The starting design is a nanobody set against a bacterial muconolactone isomerase domain-containing protein. Every structure and binding effect described here is predicted by computer, and none has been measured.

Target sequence: MKFLIAVEPNPARQPPPEQLPQLLRAQADTLRAQLQSGKLDCVYSTGQGAGFGIADAASVEQVWERIAENPFALFWDITVTALGDPIALTEIQVRMVTAAQPVGATSRN

Starting nanobody: QVQLVESGGGLVQVGGSLRLSCVVSGSDFKHAIVGWYRQAPGKRREMVADINSQDWTLYAGSVKGRFTISRDNAKKTSYLQMNNVKPEDTGVYYCRLLTPSTYWGQGTQVTVSS

The two are predicted to dock like this:
Amino acid sequence: MKFLIAVEPNPARQPPPEQLPQLLRAQADTLRAQLQSGKLDCVYSTGQGAGFGIADAASVEQVWERIAENPFALFWDITVTALGDPIALTEIQVRMVTAAQPVGATSRN
Amino acid sequence: QVQLVESGGGLVQVGGSLRLSCVVSGSDFKHAIVGWYRQAPGKRREMVADINSQDWTLYAGSVKGRFTISRDNAKKTSYLQMNNVKPEDTGVYYCRLLTPSTYWGQGTQVTVSS
Repeated sequence: MKFLIAVEPNPARQPPPEQLPQLLRAQADTLRAQLQSGKLDCVYSTGQGAGFGIADAASVEQVWERIAENPFALFWDITVTALGDPIALTEIQVRMVTAAQPVGATSRN
Repeated sequence: QVQLVESGGGLVQVGGSLRLSCVVSGSDFKHAIVGWYRQAPGKRREMVADINSQDWTLYAGSVKGRFTISRDNAKKTSYLQMNNVKPEDTGVYYCRLLTPSTYWGQGTQVTVSS
């Protein structure tokens, strides 16, 4: 399954300055490892310290397990959204609309 | 059902120490972020300390160096060690568990007397 993970900085939750170099190195290493393993499909910064990634996981619980292991989760506001397949959804919607048409109506699928 | 039960609150003198406990049931405690929050009368609830599943910690500036958060995954318990307490530490202390959902305990009162 795919999940959108979006993060925003929280000004009330700043990393300790003395830990920041180690935290940044650990984050870079974590992101590289997760991209390499396929746990993340992509990850991008969106500016002003915000960012997002697309996770591949068996469940939302598994996504939150990974989040809870990442120390940067302490400093961010995080949202996780389950993602669907828009092509498959659209194909279902076409079948539903076509089945609802009167006899003799033209179908395009 | 997820339940969080705080204990260890009470009356403590300025400069004294107190240890709060939060026992969690009905959740995957090992893989959660656990925190302590507090609310003084007439104020908003504020973060005191958080700890992730790998024991990284975050503290409010007002408690840094005086309070220590810890966790015991075998007992599904989080601890807040409060040292050198000050009058401004008075309030209701809440345990928070962050999973896919956020869960709160009922709170335990801490009163710092001069």

Residues are numbered sequentially along each chain, with no antibody numbering scheme. The binder's three loops meet a largely helical surface. CDR1 and CDR3 lie along the target helix bearing E61, W64, E65 and A68, while CDR2 hydrogen-bonds to the backbone of target A68 and E69 and covers the hydrophobic P71, L74 and F75. From a nearby loop, target R13 reaches binder Y37 and D50. Each mutant is made from the best design so far, called the current lead, and compared with it.

In the binder's CDR2, Q54 rests against target E69, and L58 against target R13, L74 and F75. Would you expect Q54K with L58N to loosen the binder's hold?

Prediction: Yes, the modelled hold loosens. K54 still meets E69, while N58 keeps L74 and F75 but loses R13. A polar amide probably suits this hydrophobic patch less than leucine does, though the two mutations cannot be separated here.

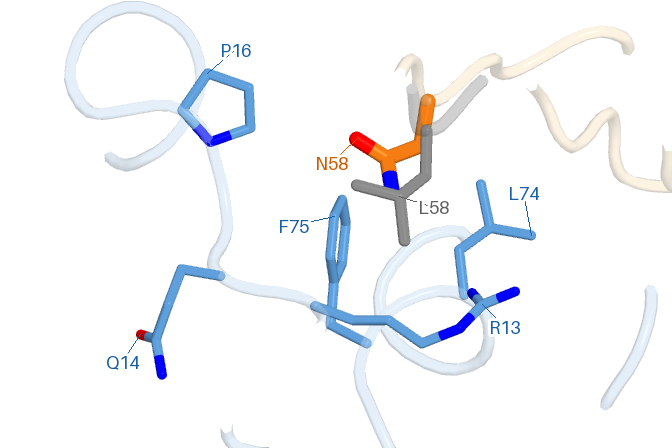
L58N beside target R13, L74 and F75, with the old side chain gray, the new one orange and target residues blue. Each close-up shows one of several predicted models, with close polar atoms joined by dashes; a bond that most other predictions lack is treated as absent in the text.

Binder P100, in CDR3, lies against target E61 and W64. Tell me whether P100I makes predicted binding better or worse than the current lead's.

Prediction: Neither; binding looks about equal. I100 keeps both partners and also reaches target V60, but the added hydrophobic contact brings no clear gain. The starting design remains the lead.

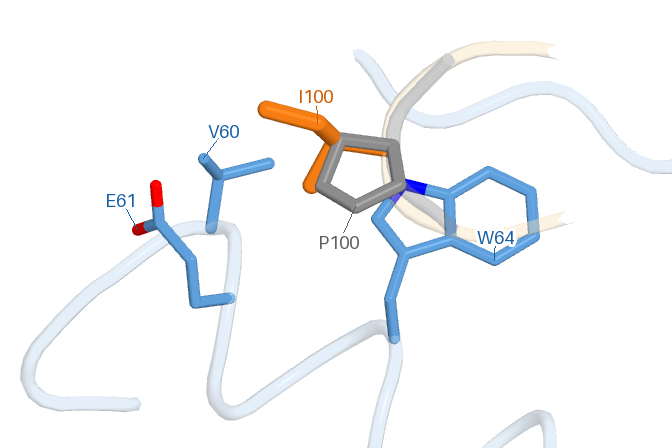
P100I with target V60, E61 and W64.

Binder A32 in CDR1 only grazes target A68, as T99 in CDR3 does target W64. True or false: the A32P, T99S mutant is predicted to bind less tightly than the current lead.

Prediction: True, by a wide margin. Both new residues make the same faint contacts, which leaves the drop unexplained. One possibility is that proline, with its restricted backbone, distorts CDR1.

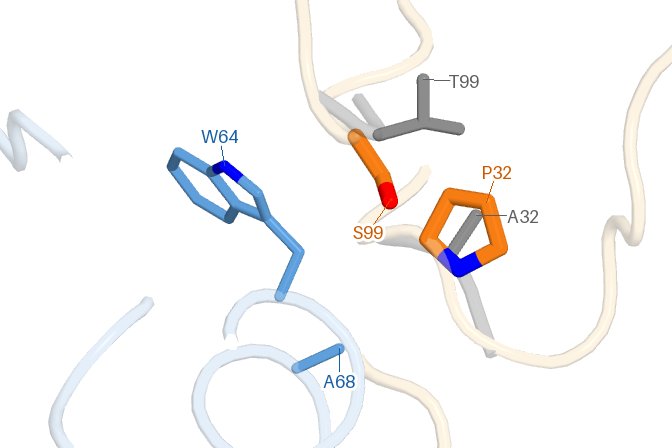
A32P and T99S near target W64 and A68.

Binder I33, in CDR1, sits against target A68 and L74. Would you expect I33P to weaken the grip?

Prediction: Yes, the computed grip is far weaker, and the mutant cannot be placed reliably on the target. Proline removes both a branched hydrophobic side chain and a backbone NH, so it may spoil the fit and the local fold together.

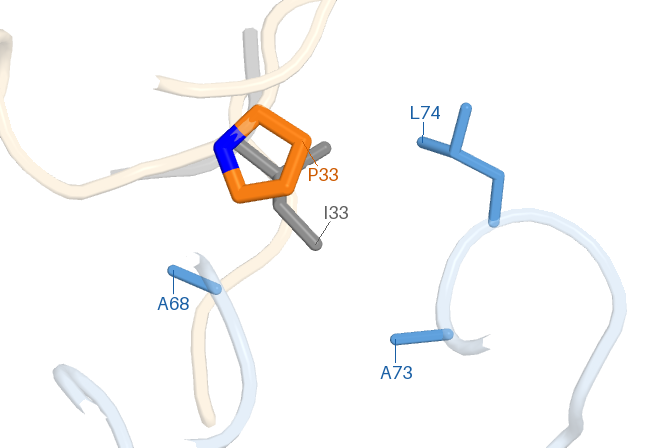
I33P near target A68, A73 and L74.

Binder D28, in CDR1, lies near the similarly negative target E65, and D50, in CDR2, forms a salt bridge with target R13. Tell me whether D28H with D50F should bind better or worse than the current lead.

Prediction: Much worse, with no trustworthy bound arrangement. Phenylalanine cannot supply the charge that paired with R13, a loss that plausibly outweighs any relief of repulsion at position 28.

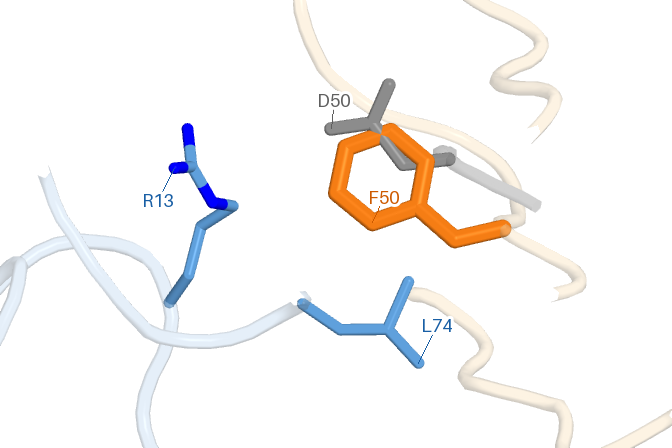
D50F beside target R13 and L74.

Binder H31 in CDR1 touches target E65, I33 meets target A68 and L74, and L58 covers target R13, L74 and F75. Binder N52 in CDR2 touches L74 and hydrogen-bonds to the backbone of target A68 and E69. True or false: combining H31P, I33V, N52D and L58H lowers predicted affinity.

Prediction: True, sharply, and the position of the binder becomes uncertain. Aspartate cannot donate hydrogen bonds as asparagine's amide does, and proline may strain CDR1, but no single mutation can be blamed.

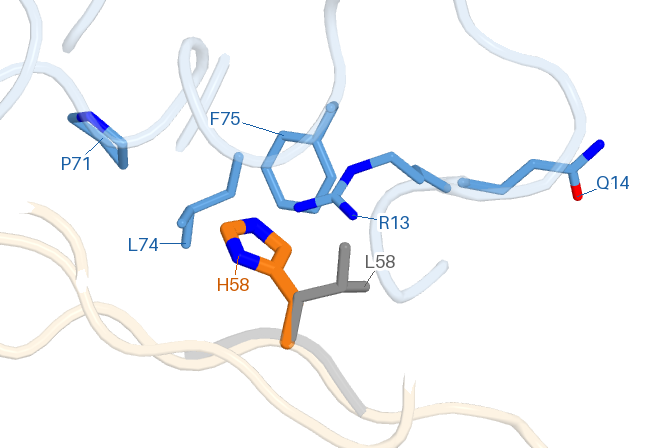
L58H, laid onto the earlier design's pose, near target R13, P71, L74 and F75.

Binder W56, in CDR2, spans target Q22, L23 and P71, next to L58 on target R13, L74 and F75. Binder D28 and H31 both sit by target E65. Would you expect D28N, H31Y, W56F and L58Y together to loosen the hold?

Prediction: Yes, greatly, and no dependable model of the complex emerges. A smaller ring at 56 and a larger side chain at 58 may fit the hydrophobic surface poorly, although the CDR1 mutations could also contribute.

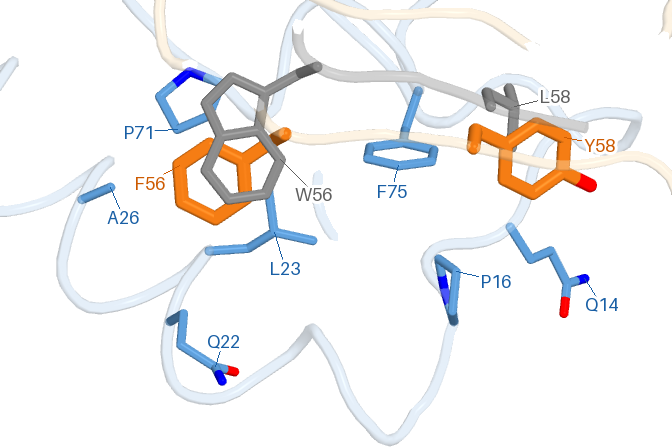
W56F and L58Y among target P16, Q22, L23, P71 and F75.

Binder H31 leans on target E65, and T99 just brushes target W64. Tell me whether H31K with T99F leaves predicted binding better or worse.

Prediction: Better, and this mutant becomes the current lead. K31 adds a salt bridge to E65, while F99 spreads across target E61, W64 and E65. Binder framework residue M47 now touches target R13, and D28 no longer sits close to E65. Opposite charges and a broad aromatic face both seem to suit this acidic helix with its tryptophan, but their shares of the gain are unknown.

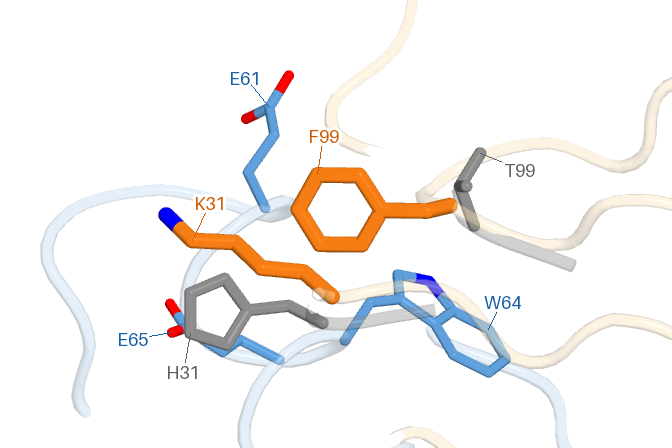
H31K and T99F against target E61, W64 and E65.

Next to the new F99, binder P100 still contacts target E61 and W64. True or false: the P100V mutant is expected to bind less tightly than the current lead.

Prediction: False; it is computed to bind more tightly and takes over as lead, carrying K31, F99 and V100. Valine adds target V60 to its contacts. Isoleucine did so too without benefit, so that contact alone is no explanation; valine's smaller size or the new neighbor F99 may matter.

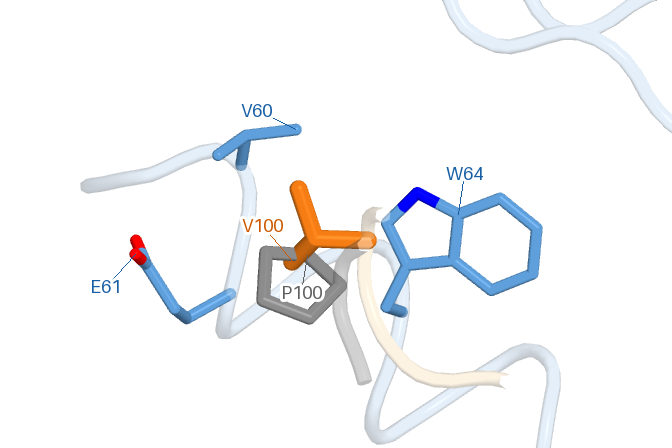
P100V with target V60, E61 and W64.

Binder S53, in CDR2, nestles against target A68, making a backbone-to-backbone hydrogen bond with it and further bonds to the backbone of A68 and E69. Would you expect S53H to loosen the hold?

Prediction: Yes, severely. H53 still touches and bonds to A68, but the backbone-to-backbone bond and the E69 bond disappear. Binder K31 loses its salt bridge, I33 and N52 lose their links to A68, D28 returns toward E65, and W56 picks up target Q19. The ring is probably too bulky for this close approach and shifts the surrounding loops.

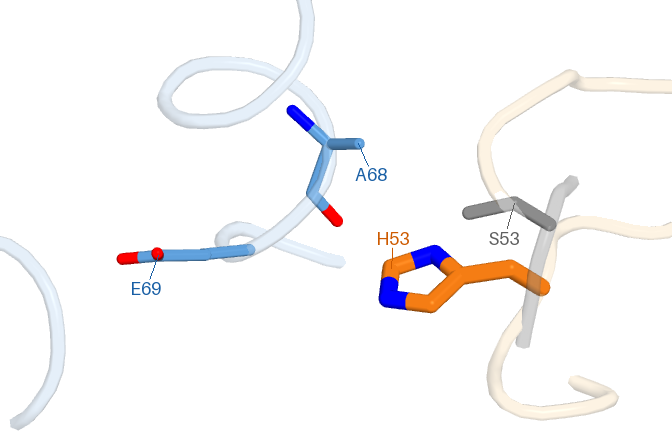
S53H beside target A68 and E69.

Binder D28 in CDR1 and S101 in CDR3 have no lasting contact with the target, while S53 bonds to the backbone of target A68 and E69, and Q54 touches E69. Tell me whether D28T, S53T, Q54K and S101R together improve or worsen predicted binding.

Prediction: They improve it, and all four pass into the current lead. T53 preserves the bonds to A68, binder N52 takes over the one to E69, and K54 rests against E69. Binder K31 keeps its salt bridge with less close contact, while T28 and R101 make no regular contact. A more positive binder may suit this acidic helix, but no mutation is isolated.

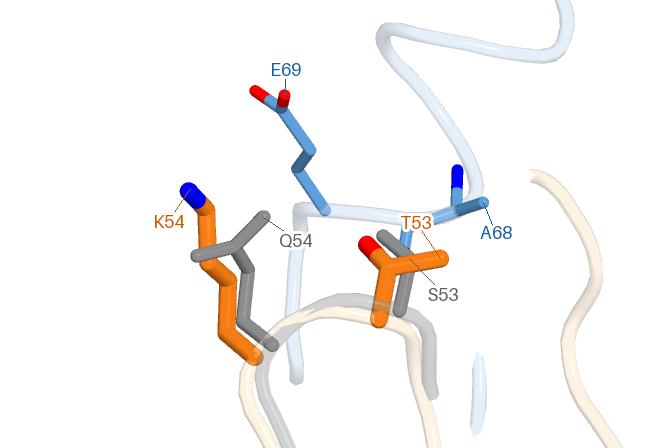
S53T and Q54K beside target A68 and E69.

In CDR3, binder R96 lies near the similarly positive target R13, and F99 covers target E61, W64 and E65. True or false: R96Y with F99N is predicted to bind less tightly than the current lead.

Prediction: True. Y96 removes the charge repulsion but hardly reaches R13, and N99 keeps only a trace of contact with W64. Binder K31 settles closer against E65. Losing the aromatic cover probably costs more than any relief at position 96 repays.

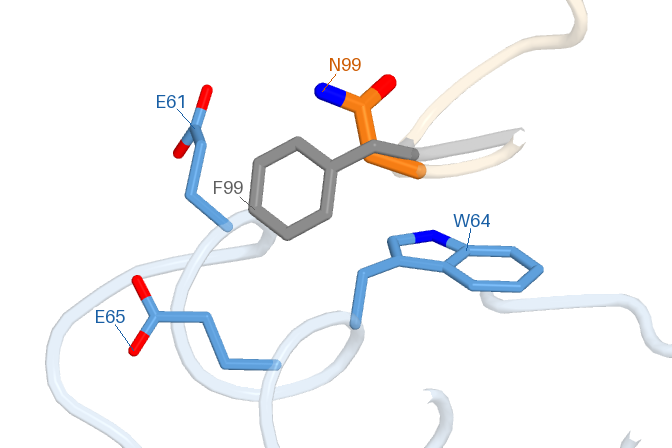
F99N near target E61, W64 and E65.

Binder T28 makes no regular contact, whereas L58 meets target R13, L74 and F75. Would you expect T28I with L58A to slacken the hold?

Prediction: No, the modelled hold is essentially unchanged, and the lead stays as it is. I28 finds no partner, and A58 gives up R13 while retaining L74 and F75. This suggests that a small nonpolar residue suffices at 58 and that its R13 contact is dispensable.

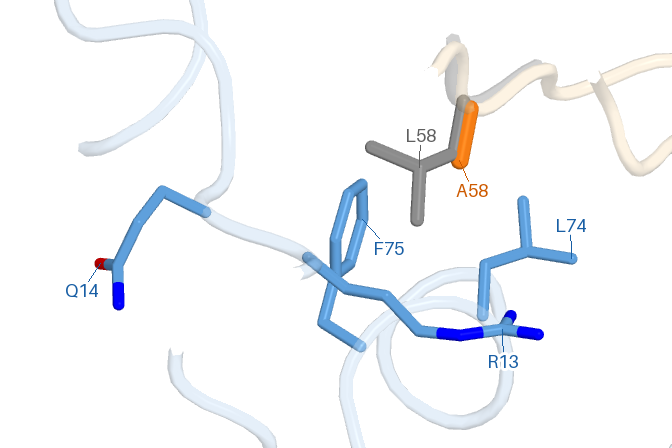
L58A near target R13, L74 and F75.

Binder D50 pairs with target R13, and F99 lies over target E61, W64 and E65. Tell me whether D50E with F99L should bind better or worse than the current lead.

Prediction: Worse. E50 maintains the salt bridge, but L99 reaches only W64. Binder M47 loses R13 and L98 loses W64, although K31 fits closer to E65. Leucine may be too small a substitute for the ring, and the longer acid may disturb the surroundings of R13.

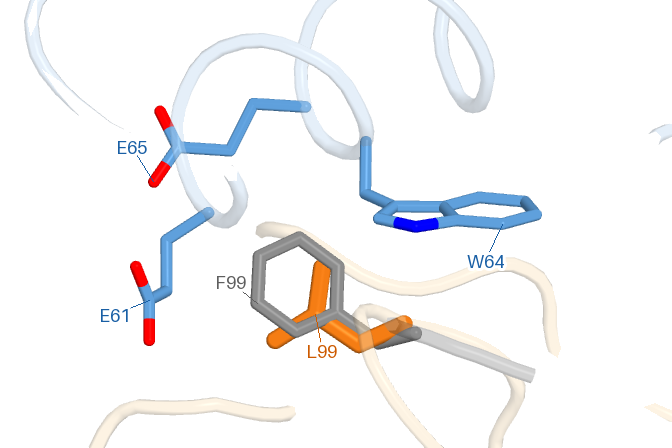
F99L near target E61, W64 and E65.

In CDR2, binder D50 bridges to target R13, I51 skims target L74, and W56 now lies on target L23 and P71. Binder F99 covers target E61, W64 and E65. True or false: D50I, I51Y, W56A and F99K together weaken predicted binding.

Prediction: True, drastically, and the mutant has no well-defined place on the target. A salt bridge and two aromatic side chains go at once, which could account for the drop without showing which matters most.

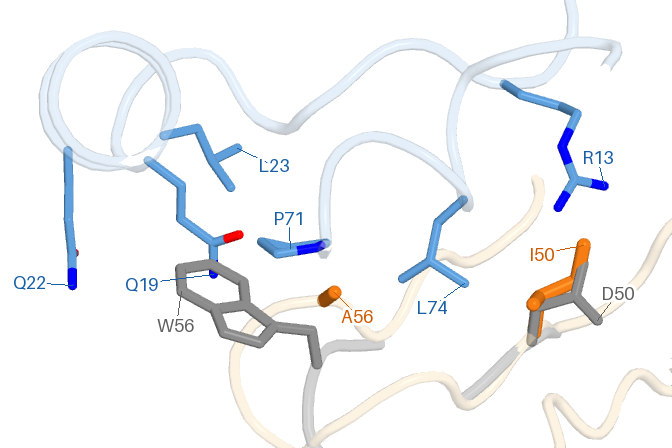
W56A and D50I, laid onto the earlier design's pose, near target R13, L23, P71 and L74.

Binder L58 sits against target R13, L74 and F75. Would you expect L58V alone to loosen the hold?

Prediction: No, computed binding is about the same, and the lead keeps leucine. V58 retains all three partners, again suggesting tolerance for smaller nonpolar residues. A salt bridge that the lead makes between binder framework residue K64 and target E18 is lost with no evident net cost.

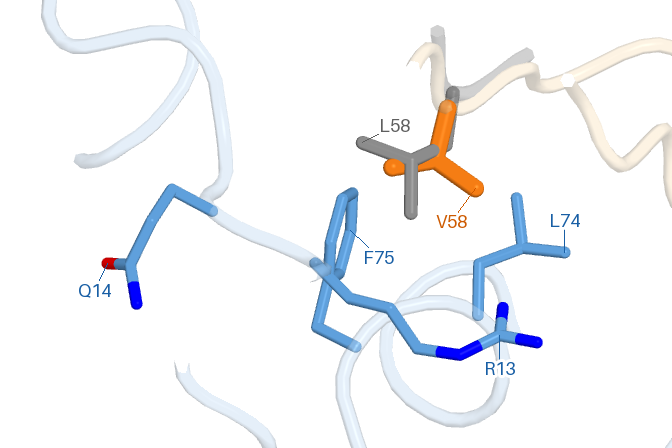
L58V near target R13, L74 and F75.

Binder K31 pairs with target E65, T53 bonds to the backbone of target A68, W56 covers target L23 and P71, and V100 meets target V60, E61 and W64. Tell me whether K31R, T53N, W56S and V100I together make predicted binding better or worse.

Prediction: Far worse. R31 touches E65 without a salt bridge, and N53 still touches A68 but bonds to the E65 backbone instead. S56 loses its grip on the target, I100 misses V60, and binder N52 slips off target L74. CDR2 has probably lost much of its anchoring, though the blame cannot be divided.

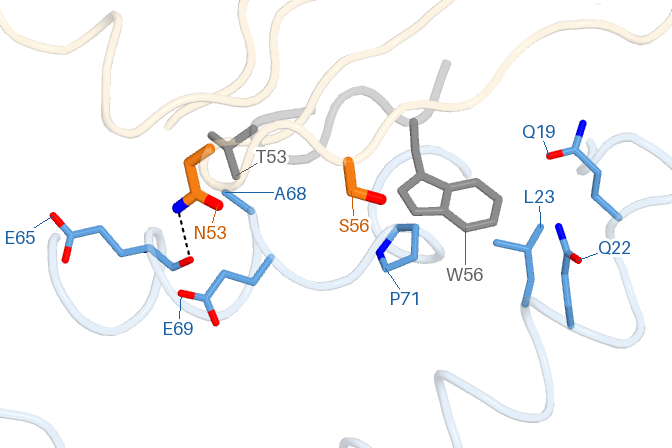
T53N and W56S near target L23, E65, A68, E69 and P71.

Binder K31 bridges to target E65, while N52 touches target L74 and bonds to the backbone of target A68 and E69. True or false: the K31I, N52W mutant is expected to bind less tightly than the current lead.

Prediction: True, and by a lot, with no reliable placement on the target. Isoleucine cannot form the salt bridge, and tryptophan is probably too large for the space where asparagine meets the backbone.

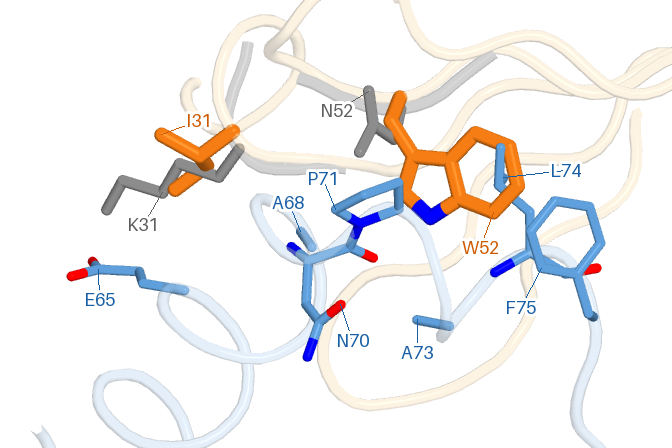
N52W and K31I, laid onto the earlier design's pose, near target E65, A68, P71 and L74.

Binder K31 holds target E65 by its charge, and L58 lies against target R13, L74 and F75. Would you expect K31A with L58Q to loosen the hold?

Prediction: Yes, it loosens in the model. A31 only brushes target W64, E65 and A68. Q58 keeps leucine's partners and adds a hydrogen bond to the L74 backbone, which is not enough to compensate. The missing salt bridge, a polar group on the hydrophobic patch, or both may be responsible.

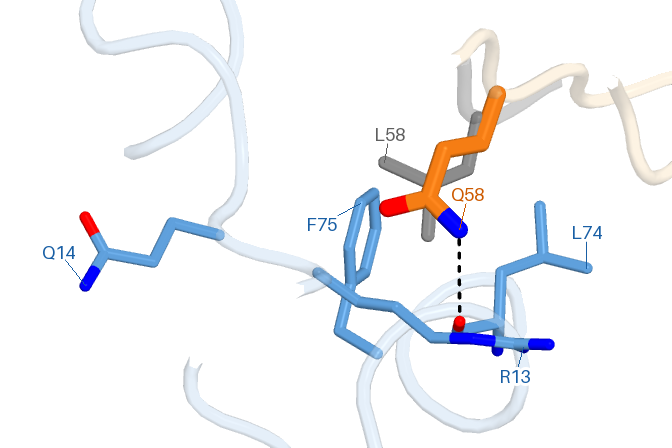
L58Q near target R13, L74 and F75.

The best design overall is the lead carrying D28T, H31K, S53T, Q54K, T99F, P100V and S101R. It is predicted to bind far better than the start, and its interface is modelled with confidence.

Its sequence: QVQLVESGGGLVQVGGSLRLSCVVSGSTFKKAIVGWYRQAPGKRREMVADINTKDWTLYAGSVKGRFTISRDNAKKTSYLQMNNVKPEDTGVYYCRLLFVRTYWGQGTQVTVSS

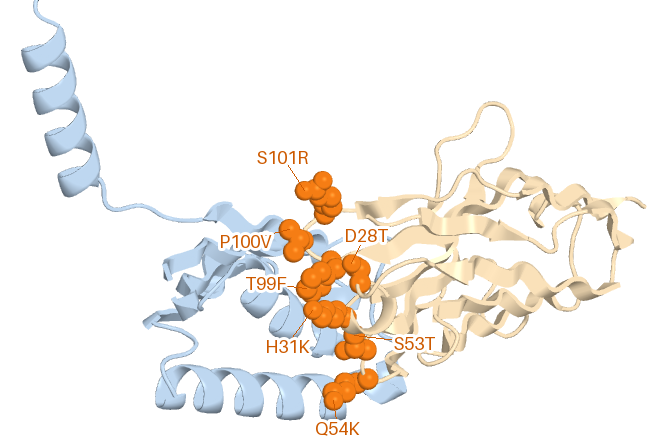
The whole final complex, with the target pale blue, the binder pale orange and side chains that differ from the start as orange spheres.

Along the target's acidic helix, the predictions favor lysine at binder position 31 to pair with E65, phenylalanine at 99 to cover E61, W64 and E65, and valine at 100 beside V60. Around target A68 and E69, they favor asparagine at binder position 52 and a small serine or threonine at 53, which preserve the hydrogen bonds to the target's backbone.

The hydrophobic surface of target L23, P71, L74 and F75 appears to want binder I33, the large ring of W56 and a nonpolar residue at 58, where leucine, valine and alanine fare similarly. Target R13 is best served by aspartate at binder position 50, supported by Y37 and M47. Much of this rests on combined mutations, so the evidence is firmest at binder positions 33, 53, 58 and 100, which were changed alone.

The predictions argue against proline at binder positions 31 to 33, bulky rings at 52 or 53, polar residues at 58, removal of the acid at 50, and smaller replacements for W56 or F99.